Antibody Fv against EthD: computed effects of side-chain replacements at the interface

The target is EthD, the ethyl tert-butyl ether degradation protein from Pseudomonadota. The binder, an antibody Fv, covers a largely greasy patch built from helix residues W46, F84, A89, A90, M93, A94, V96 and I97 and loop residues P87, M103 and P104. Charged and polar groups ring this patch: H81 and D85 on one side, E101, Q105, R106 and R108 on others.

Target sequence: MEKIATGATHDDPTVTFYVIYTGGPDARFDRNWYVDHHLPLVMKSWSKYGLESVAALFRSGEQNGTQVICECNFRDMAAVHAAFDSPEAAAVMADVIHFTELMPQRLRVVPI

Starting binder, heavy then light variable domain: VH: QVQLVQSGAEVKKPGSSVKVSCKASGYTFDDYSINWVRQAPGQGLEWMGRVRGYSGSADYAEKFKKRVTITADKSTSTAYMELSSLRSEDTAVYYCARIDLFDLNSDYWGQGTLVTVSS VL: EIVLTQSPDFQSVTPKEKVTITCSANSAVDFVYWYQQKPDQSPKLWVHGLGFRGSGVPSRFSGSGSGTDFTLTINSLEAEDAATYYCHHYHAGILTFGGGTKVEIK

Structure prediction before any mutation:
């Protein structure tokens, strides 16, 4: 079983942030722009700094509160800082108005 | 919820040093940076530098690079700014602030610490 | 190095009238933030240059602009809006502030 020899790697766990958008169910959020333009822009901008994946989660139902969640996985915390401090970061943030007027909020999550 | 509470006002003589503390609460200190901004009486805001909560690494504005040391103690969720070789023009209110490009619902500022440099 | 230049330094404005504050960058930036500061208080994030408003910011405030030129507008000045306003840029880990614009009630 050769897999066990390579599985002895003790990499630090990845760092996951959620970017959340909170508001009413009627707040403008252009899902097509988000998925087709914004998320590709994020990957293009930050993959070189260690961003590994992004995924969009849209709320089911019509209640106030969290409407959209983006799951962002980075290699480590150093990658997070490199991405957020990058020259590309301002352009990523500037694209937000193209899909919503809800202000993003980020939070770190950890698996159980 | 999020609070940044700074140490009290100080009166210093020229040539001495001052160290201002900034105690953070209401969030995970490691996930954000703390910035230091000063404001001389009747003047505008001037960024001095920042420290990353996770790593303790710091960046400095060029104007202050030779005289300022910014540190973090994540076991106490506290950032520090030490300014050495004080001069009268260093008389200012010194703020710590959590400013983040991707968390714009609010940023958070300490109450400010007045440092007076007088001979 | 980004330098932000605000204009005017000072305005005295009749209540209910429009206030316009400008912020010019020495090279193109994607956006600026706007801070409000009242005497003896910490600055508060007030308006994002792309039109976002901070928590509790009245709809009479708006930000606009692109490239090198940005504007903060108060479309009908209220007494509580008397303050100093700073534009601010965050790029590649560097923070830059404009010189400030003080707004008073005439």
């Amino acid at each position: 079983m050769e897999k066990i020899a390579t599985g002895a790697t003790h990499d630090d766990p990845t760092v996951t942030f959620y970017v959340i958008y909170t508001g009413g169910p009627d707040a403008r959020f252009d899902r097509n722009w988000y998925v087709d333009h914004h998320l590709p822009l994020v990957m293009k901008s930050w993959s070189k700094y260690g961003l590994e994946s992004v995924a969009a989660l849209f709320r089911s139902g019509e209640q106030n509160g969290t409407q959209v969640i983006c799951e962002c996985n980075f290699r480590d915390m150093a990658a997070v800082h490199a991405a957020f401090d990058s020259p590309e970061a301002a352009a990523v943030m500037a694209d937000v108005i193209h899909f919503t007027e809800l202000m993003p909020q980020r939070l770190r999550v950890v698996p159980i | 919820q999020v609070q940044l509470v700074q140490s009290g006002a100080e009166v210093k003589k020229p040539g001495s040093s001052v160290k201002v503390s900034c105690k953070a609460s209401g969030y995970t200190f490691d996930d954000y940076s703390i910035n230091w901004v000063r404001q001389a009486p009747g003047q505008g805001l001037e960024w001095m530098g920042r420290v990353r909560g996770y790593s303790g690494s710091a960046d400095y504005a060029e104007k202050f690079k030779k005289r300022v040391t910014i540190t973090a103690d994540k076991s106490t969720s506290t950032a520090y700014m030490e300014l050495s070789s004080l001069r009268s023009e260093d008389t200012a209110v010194y703020y710590c602030a959590r400013i983040d490009l991707f968390d714009l619902n609010s940023d958070y500022w300490g109450q400010g610490t007045l440092v007076t440099v007088s001979s | 190095e980004i330098v932000l230049t605000q204009s005017p330094d000072f305005q005295s404005v009749t209540p209910k009238e429009k206030v316009t504050i400008t912020c010019s960058a020495n090279s193109a930036v994607d956006f600026v933030y706007w801070y409000q500061q009242k005497p003896d208080q910490s600055p508060k994030l007030w308006v994002h240059g792309l039109g976002f408003r901070g928590s509790g910011v009245p709809s009479r405030f708006s930000g606009s602009g692109s490239g090198t030129d940005f504007t903060l507008t108060i479309n009908s000045l209220e007494a509580e809006d008397a303050a100093t306003y700073y534009c601010h840029h965050y790029h590649a880990g560097i923070l830059t502030f404009g010189g400030g614009t003080k707004v008073e009630i005439k």

Residues are numbered sequentially along each chain, not by an antibody scheme. Structures and binding effects alike are computed by a model, not measured. Each trial is compared with the best design so far.

Trial 1. The replacements are heavy-chain Y32->L and Y54->H. The Y32 side chain hydrogen-bonds to the backbone of target R106 and packs against that residue, while Y54 rests on target M77. The pair is strongly disfavored by the calculation, and the best design so far is unchanged. The model does not settle on a reliable pose, so no new contacts can be read. One likely factor is that leucine cannot replace the tyrosine's hydrogen bond at R106, though the two replacements are not separated.

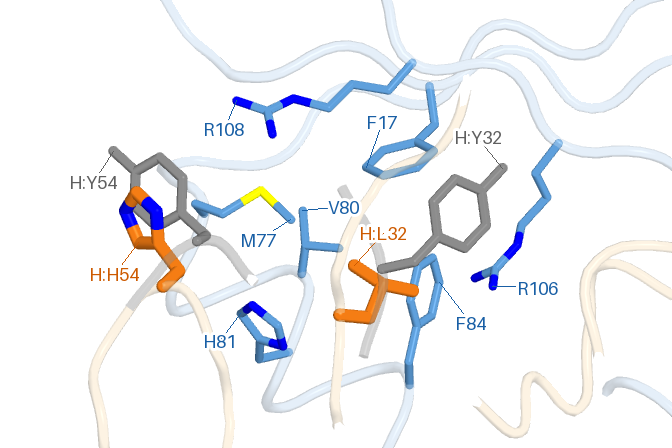
Heavy-chain Y32->L and Y54->H near target M77, H81 and R106, with old side chains in gray, new ones in orange and target residues in blue. Dashes in these pictures mark polar contacts in a single prediction; the description keeps to bonds found in a majority of the models.

Trial 2. Heavy-chain R52->Y and light-chain F52->L come together. R52 lies over target H81 and forms a salt bridge with D85; F52 packs on V96, I97, E101 and M103. Predicted affinity is higher, and both replacements are carried forward. Y52 still covers H81 and now hydrogen-bonds to D85. L52 keeps only E101 and M103, while the neighboring light-chain L50 gains contact with I97. Tyrosine probably suits the heavy-chain site because its ring can lie on H81 while its hydroxyl serves D85, but the pair does not show which replacement matters more.

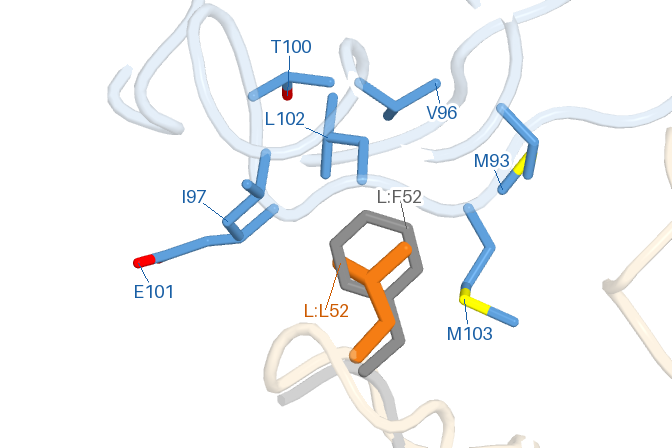
Light-chain F52->L beside target V96, I97, E101 and M103.

Trial 3. Heavy-chain Y52->D and Y54->H are made in the new best design. Y52 packs on target H81 and hydrogen-bonds to D85; Y54 touches M77, A78 and H81. The two together are predicted to impair binding, and neither is kept. D52 hydrogen-bonds to H81 but loses D85, and H54 retains only M77. Some contacts appear elsewhere, including one from the light-chain Y90 side chain to the backbone of F84, without offsetting the predicted loss. A plausible reason is that an aspartate at position 52 brings negative charge toward the like-charged D85.

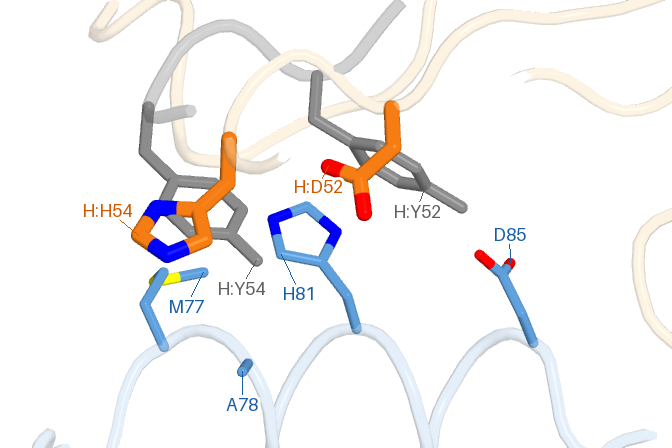
Heavy-chain Y52->D and Y54->H near target M77, A78, H81 and D85.

Trial 4. Two light-chain replacements are made, D30->Y and L52->W. D30 sits against target A90, A91 and A94, and L52 against E101 and M103. Computed binding goes up by a large margin, and both replacements join the best design so far. Y30 covers the same three alanines. W52 reaches M93, V96, L102, M103 and P104, and its side chain hydrogen-bonds to the backbone of E101. Tryptophan's broad ring, with one polar group, likely suits this mostly greasy surface; how much Y30 adds is not isolated.

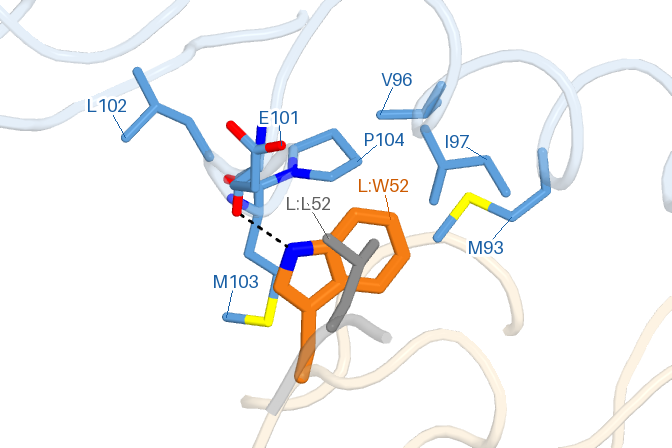
Light-chain L52->W beside target M93, V96, E101, L102, M103 and P104.

Trial 5. Light-chain W52->F and A92->S are tried. W52 has the broad contacts just described, and A92 packs on target P87. The combination is expected to reduce affinity, so W52 and A92 stay. F52 touches only E101 and M103, whereas S92 still rests on P87. Phenylalanine is smaller than tryptophan and cannot hydrogen-bond through its side chain, which probably accounts for part of the decline.

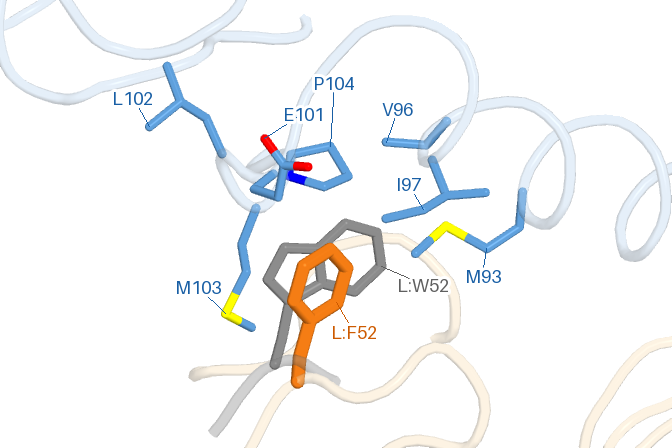
Light-chain W52->F beside target M93, V96, E101, L102, M103 and P104.

Trial 6. The replacements are heavy-chain Y54->D and F102->W. Y54 packs on target M77; F102 fills a greasy site formed by W46, F84, A89 and M93. Predicted affinity is essentially unchanged, and the best design so far stands. D54 keeps M77 and adds a hydrogen bond to H81, while W102 holds the old contacts and adds V92 and R106. The extra contacts do not explain why there is no net gain.

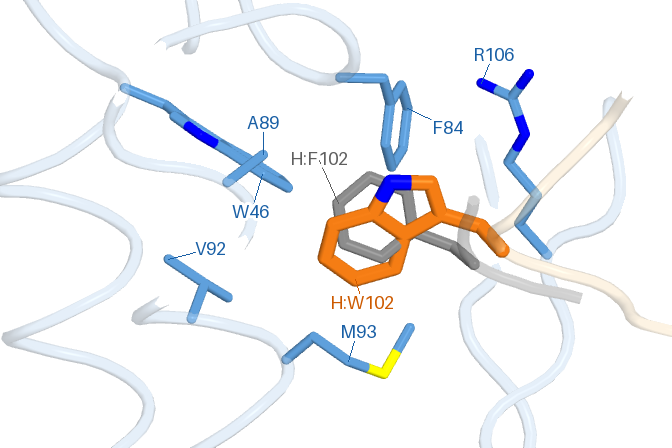
Heavy-chain F102->W among target W46, F84, A89, V92, M93 and R106.

Trial 7. Four replacements are combined: heavy-chain L104->I and N105->H, and light-chain L50->T and Y90->Q. L104 packs on target M103, N105 grazes M103 and Q105, L50 packs on I97, and Y90 both packs on and hydrogen-bonds to D85. Computed binding goes down, and none is carried forward. I104 still meets M103 and H105 makes fuller contact with M103 and Q105, but T50 has only marginal contact with I97 and Q90 has no stable partner. Threonine's smaller, more polar side chain may be a poorer match for I97, though four simultaneous changes leave the cause open.

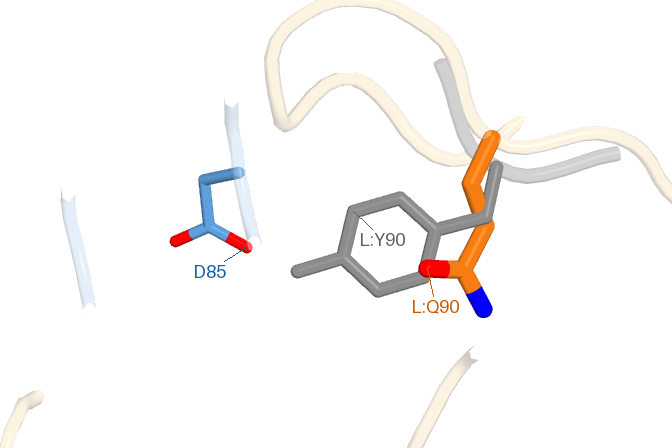
Light-chain Y90->Q near target D85.

Trial 8. Heavy-chain Y32->S and F102->I are made together. In the best design so far, Y32 makes only light contact with target H81 and R106, and F102 occupies the site lined by W46, F84, A89 and M93. The pair is disfavored by the calculation and is dropped. S32 keeps a slight contact with H81. I102 leaves all four greasy partners and lies on R106 instead, and heavy-chain D103 loses Q105. Isoleucine has no aromatic ring to set against W46 and F84, a likely contributor.

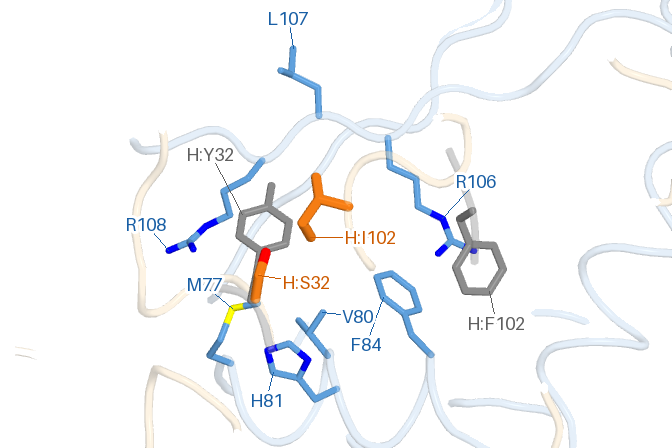
Heavy-chain Y32->S and F102->I near target H81, F84 and R106, with the old binder laid onto the new pose.

Trial 9. The replacements are heavy-chain D31->W and light-chain W52->I, Y90->N and H91->L. D31 packs on target M77 and R108 and forms a salt bridge with R108; W52 spans M93 to P104 and bonds to the E101 backbone; Y90 engages D85; H91 rests on P87. Together they are predicted to impair binding severely, and the best design so far remains. No dependable pose emerges, so the new contacts are unknown. Loss of the negative charge facing R108 is one plausible cause among several.

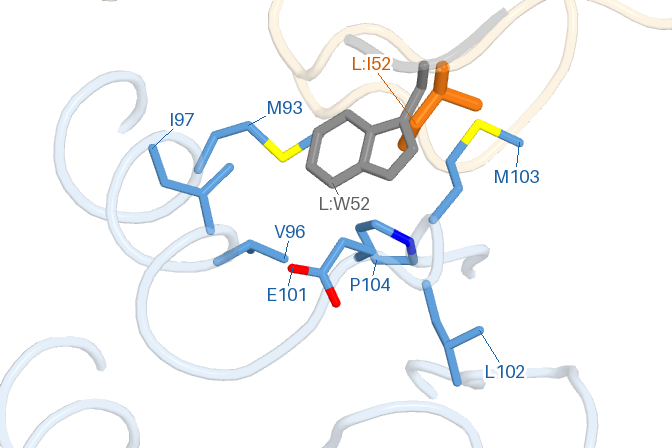
Light-chain W52->I near target M93, V96, E101, L102, M103 and P104, with the variant laid onto the earlier design's pose.

Trial 10. Heavy-chain S55->D, L101->A and L104->F are combined with light-chain Y90->S. S55 has no stable target contact, L101 lightly touches F84, A89 and M93, L104 packs on M103, and Y90 packs on and hydrogen-bonds to D85. The set is expected to enhance affinity, and all four replacements are carried forward. D55 and S90 have no stable contact, A101 only grazes M93, and F104 packs on M103. Phenylalanine's larger, aromatic surface may suit M103, but the contacts do not fully explain the gain, and no single replacement can be credited.

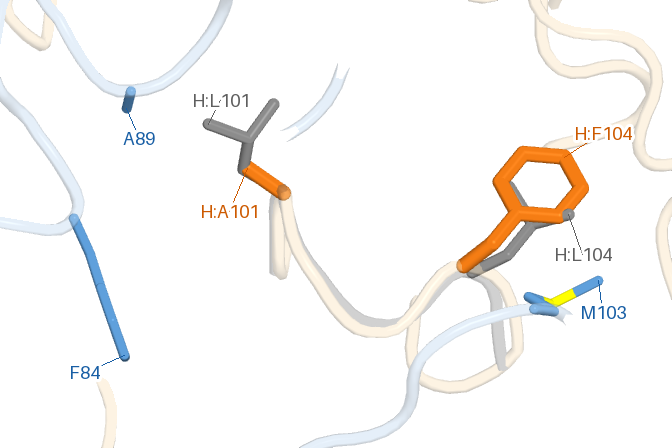
Heavy-chain L101->A and L104->F near target F84, A89 and M103.

Trial 11. Heavy-chain F102->V and F104->Y accompany light-chain Y30->H and G93->T. F102 packs on target W46, F84, A89 and M93; F104 on M103; Y30 on A90, A91 and A94; and G93 shares a backbone-to-backbone hydrogen bond with D85. Predicted affinity is much lower, and all four are rejected. V102 loses A89, H30 keeps its alanines, and T93 retains only a faint contact with D85. Y104 actually gains M93, P104 and a backbone-to-backbone hydrogen bond with P104. Valine's small, non-aromatic side chain probably fills the W46 and F84 site less well, although the set does not isolate it.

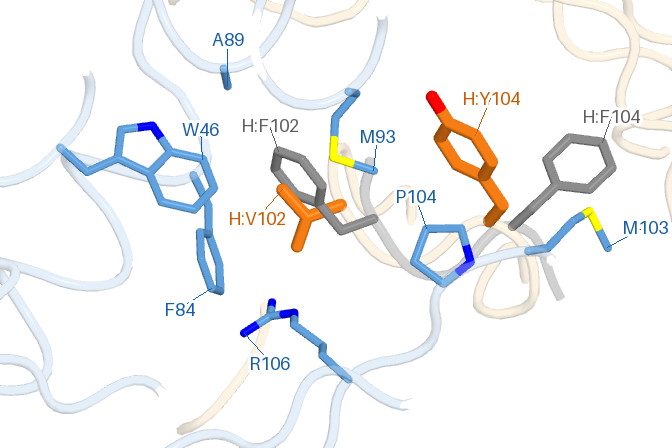
Heavy-chain F102->V and F104->Y near target W46, F84, M93, M103 and P104.

Trial 12. The replacements are heavy-chain Y32->L and light-chain Y30->L. Y32 packs on target R106, and Y30 on A90, A91 and A94. Computed binding goes down, so both tyrosines stay. L32 leaves R106 for a marginal contact with H81, while L30 still covers the three alanines. Leucine lacks the ring and hydroxyl that tyrosine can offer an arginine, which may explain the change at position 32.

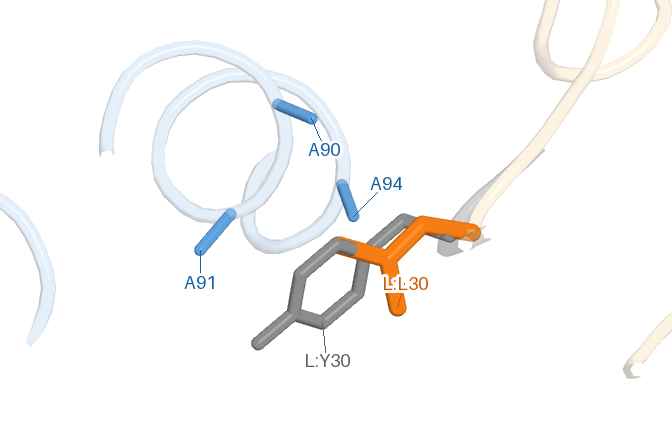
Light-chain Y30->L against target A90, A91 and A94.

Trial 13. Heavy-chain D31->N is paired with light-chain F31->I. D31 packs on target R108 and forms a salt bridge with it; F31 packs on A90, M93 and A94. The calculation strongly disfavors the pair, and the best design so far is retained. N31 still packs on and hydrogen-bonds to R108, but I31 has no stable contact. Neutral asparagine cannot supply the charge that pairs with R108, a likely part of the loss alongside the vacated greasy contacts.

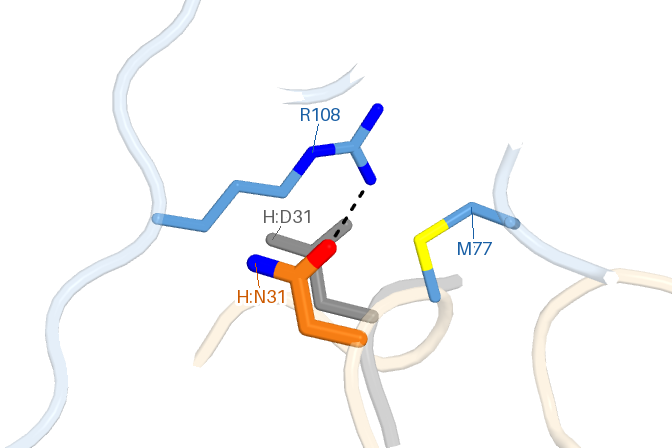
Heavy-chain D31->N near target M77 and R108.

Trial 14. Heavy-chain F102->L and F104->G are combined with light-chain W52->L and G93->Y. F102 packs on target W46, F84, A89 and M93; F104 on M103; W52 on M93, V96, L102, M103 and P104, with its hydrogen bond to the E101 backbone; G93 bonds backbone to backbone with D85. The combination is predicted to impair binding, and none is kept. L102 retains only W46 and F84, G104 merely grazes M103 and P104, and L52 loses the E101 hydrogen bond. Y93 keeps the D85 bond and adds contacts with A82, S86 and P87. Lost aromatic surface at three positions probably outweighs that gain.

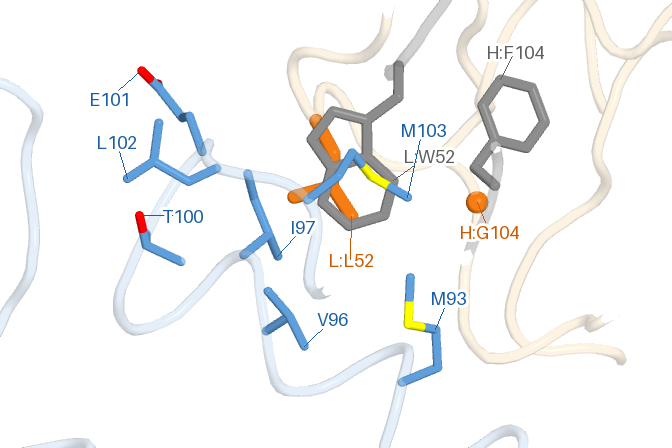
Light-chain W52->L and heavy-chain F104->G near target M93, V96, E101, L102 and M103.

Trial 15. Heavy-chain F104->L and light-chain F31->L are made together. F104 packs on target M103, and F31 on A90, M93 and A94. Predicted affinity is lower, and both phenylalanines remain. L104 touches M93 as well as M103, but L31 loses M93, as does light-chain L50. Leucine's lack of an aromatic ring may weaken the fit at position 31, though the pair leaves each share unresolved.

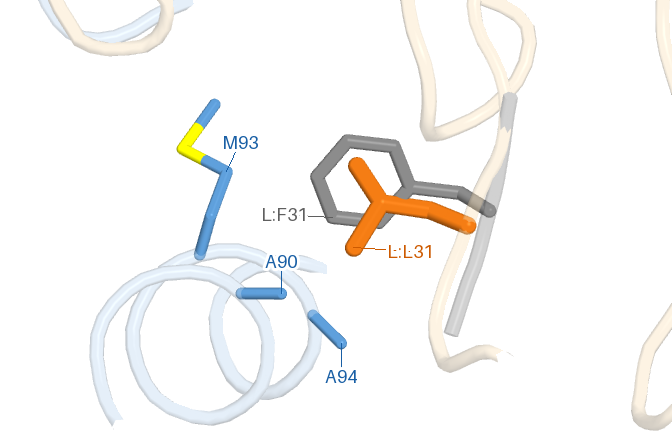
Light-chain F31->L against target A90, M93 and A94.

The overall best is the design from trial 10, with a large predicted improvement over the start. It carries heavy-chain R52->Y, S55->D, L101->A and L104->F, and light-chain D30->Y, F52->W and Y90->S.

Final binder, heavy then light variable domain: VH: QVQLVQSGAEVKKPGSSVKVSCKASGYTFDDYSINWVRQAPGQGLEWMGRVYGYDGSADYAEKFKKRVTITADKSTSTAYMELSSLRSEDTAVYYCARIDAFDFNSDYWGQGTLVTVSS VL: EIVLTQSPDFQSVTPKEKVTITCSANSAVYFVYWYQQKPDQSPKLWVHGLGWRGSGVPSRFSGSGSGTDFTLTINSLEAEDAATYYCHHSHAGILTFGGGTKVEIK

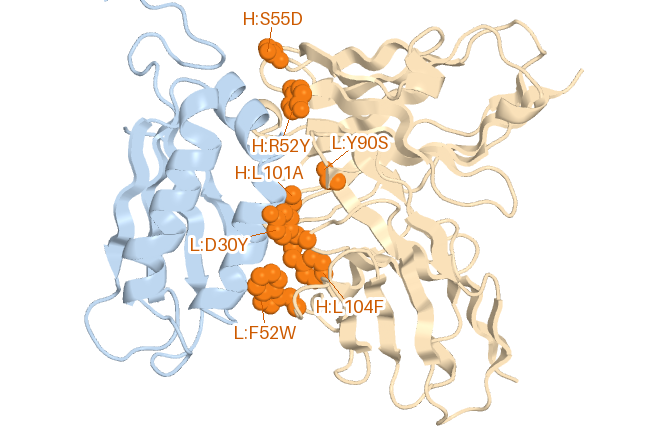
The whole final complex, with the target in pale blue, the binder in pale orange and the side chains that differ from the start as orange spheres.

What this target wants, as far as the predictions show, is aromatic surface over its greasy patch and matched charge at its rim. Light-chain position 52 favors tryptophan, which reaches M93 through P104 and bonds to the E101 backbone; phenylalanine, leucine and isoleucine all appear in weaker combinations. Heavy-chain position 102 favors a large aromatic: tryptophan is tolerated, while isoleucine, valine and leucine occur only in sets that lose ground. Light-chain F31 is likewise preferred over isoleucine or leucine, and Y30 over histidine or leucine, though these always change alongside other residues.

At the rim, the predictions favor aspartate at heavy-chain 31 facing R108, tyrosine at 32 near R106 and tyrosine at 52 between H81 and D85. Extra negative charge close to D85 is best avoided. Phenylalanine at heavy-chain 104 is the best choice seen against M103, but its own effect is never isolated. Contact counts alone mislead: light-chain Y90 gives up its D85 contacts within an improved set, whereas several variants gain contacts and still fall behind.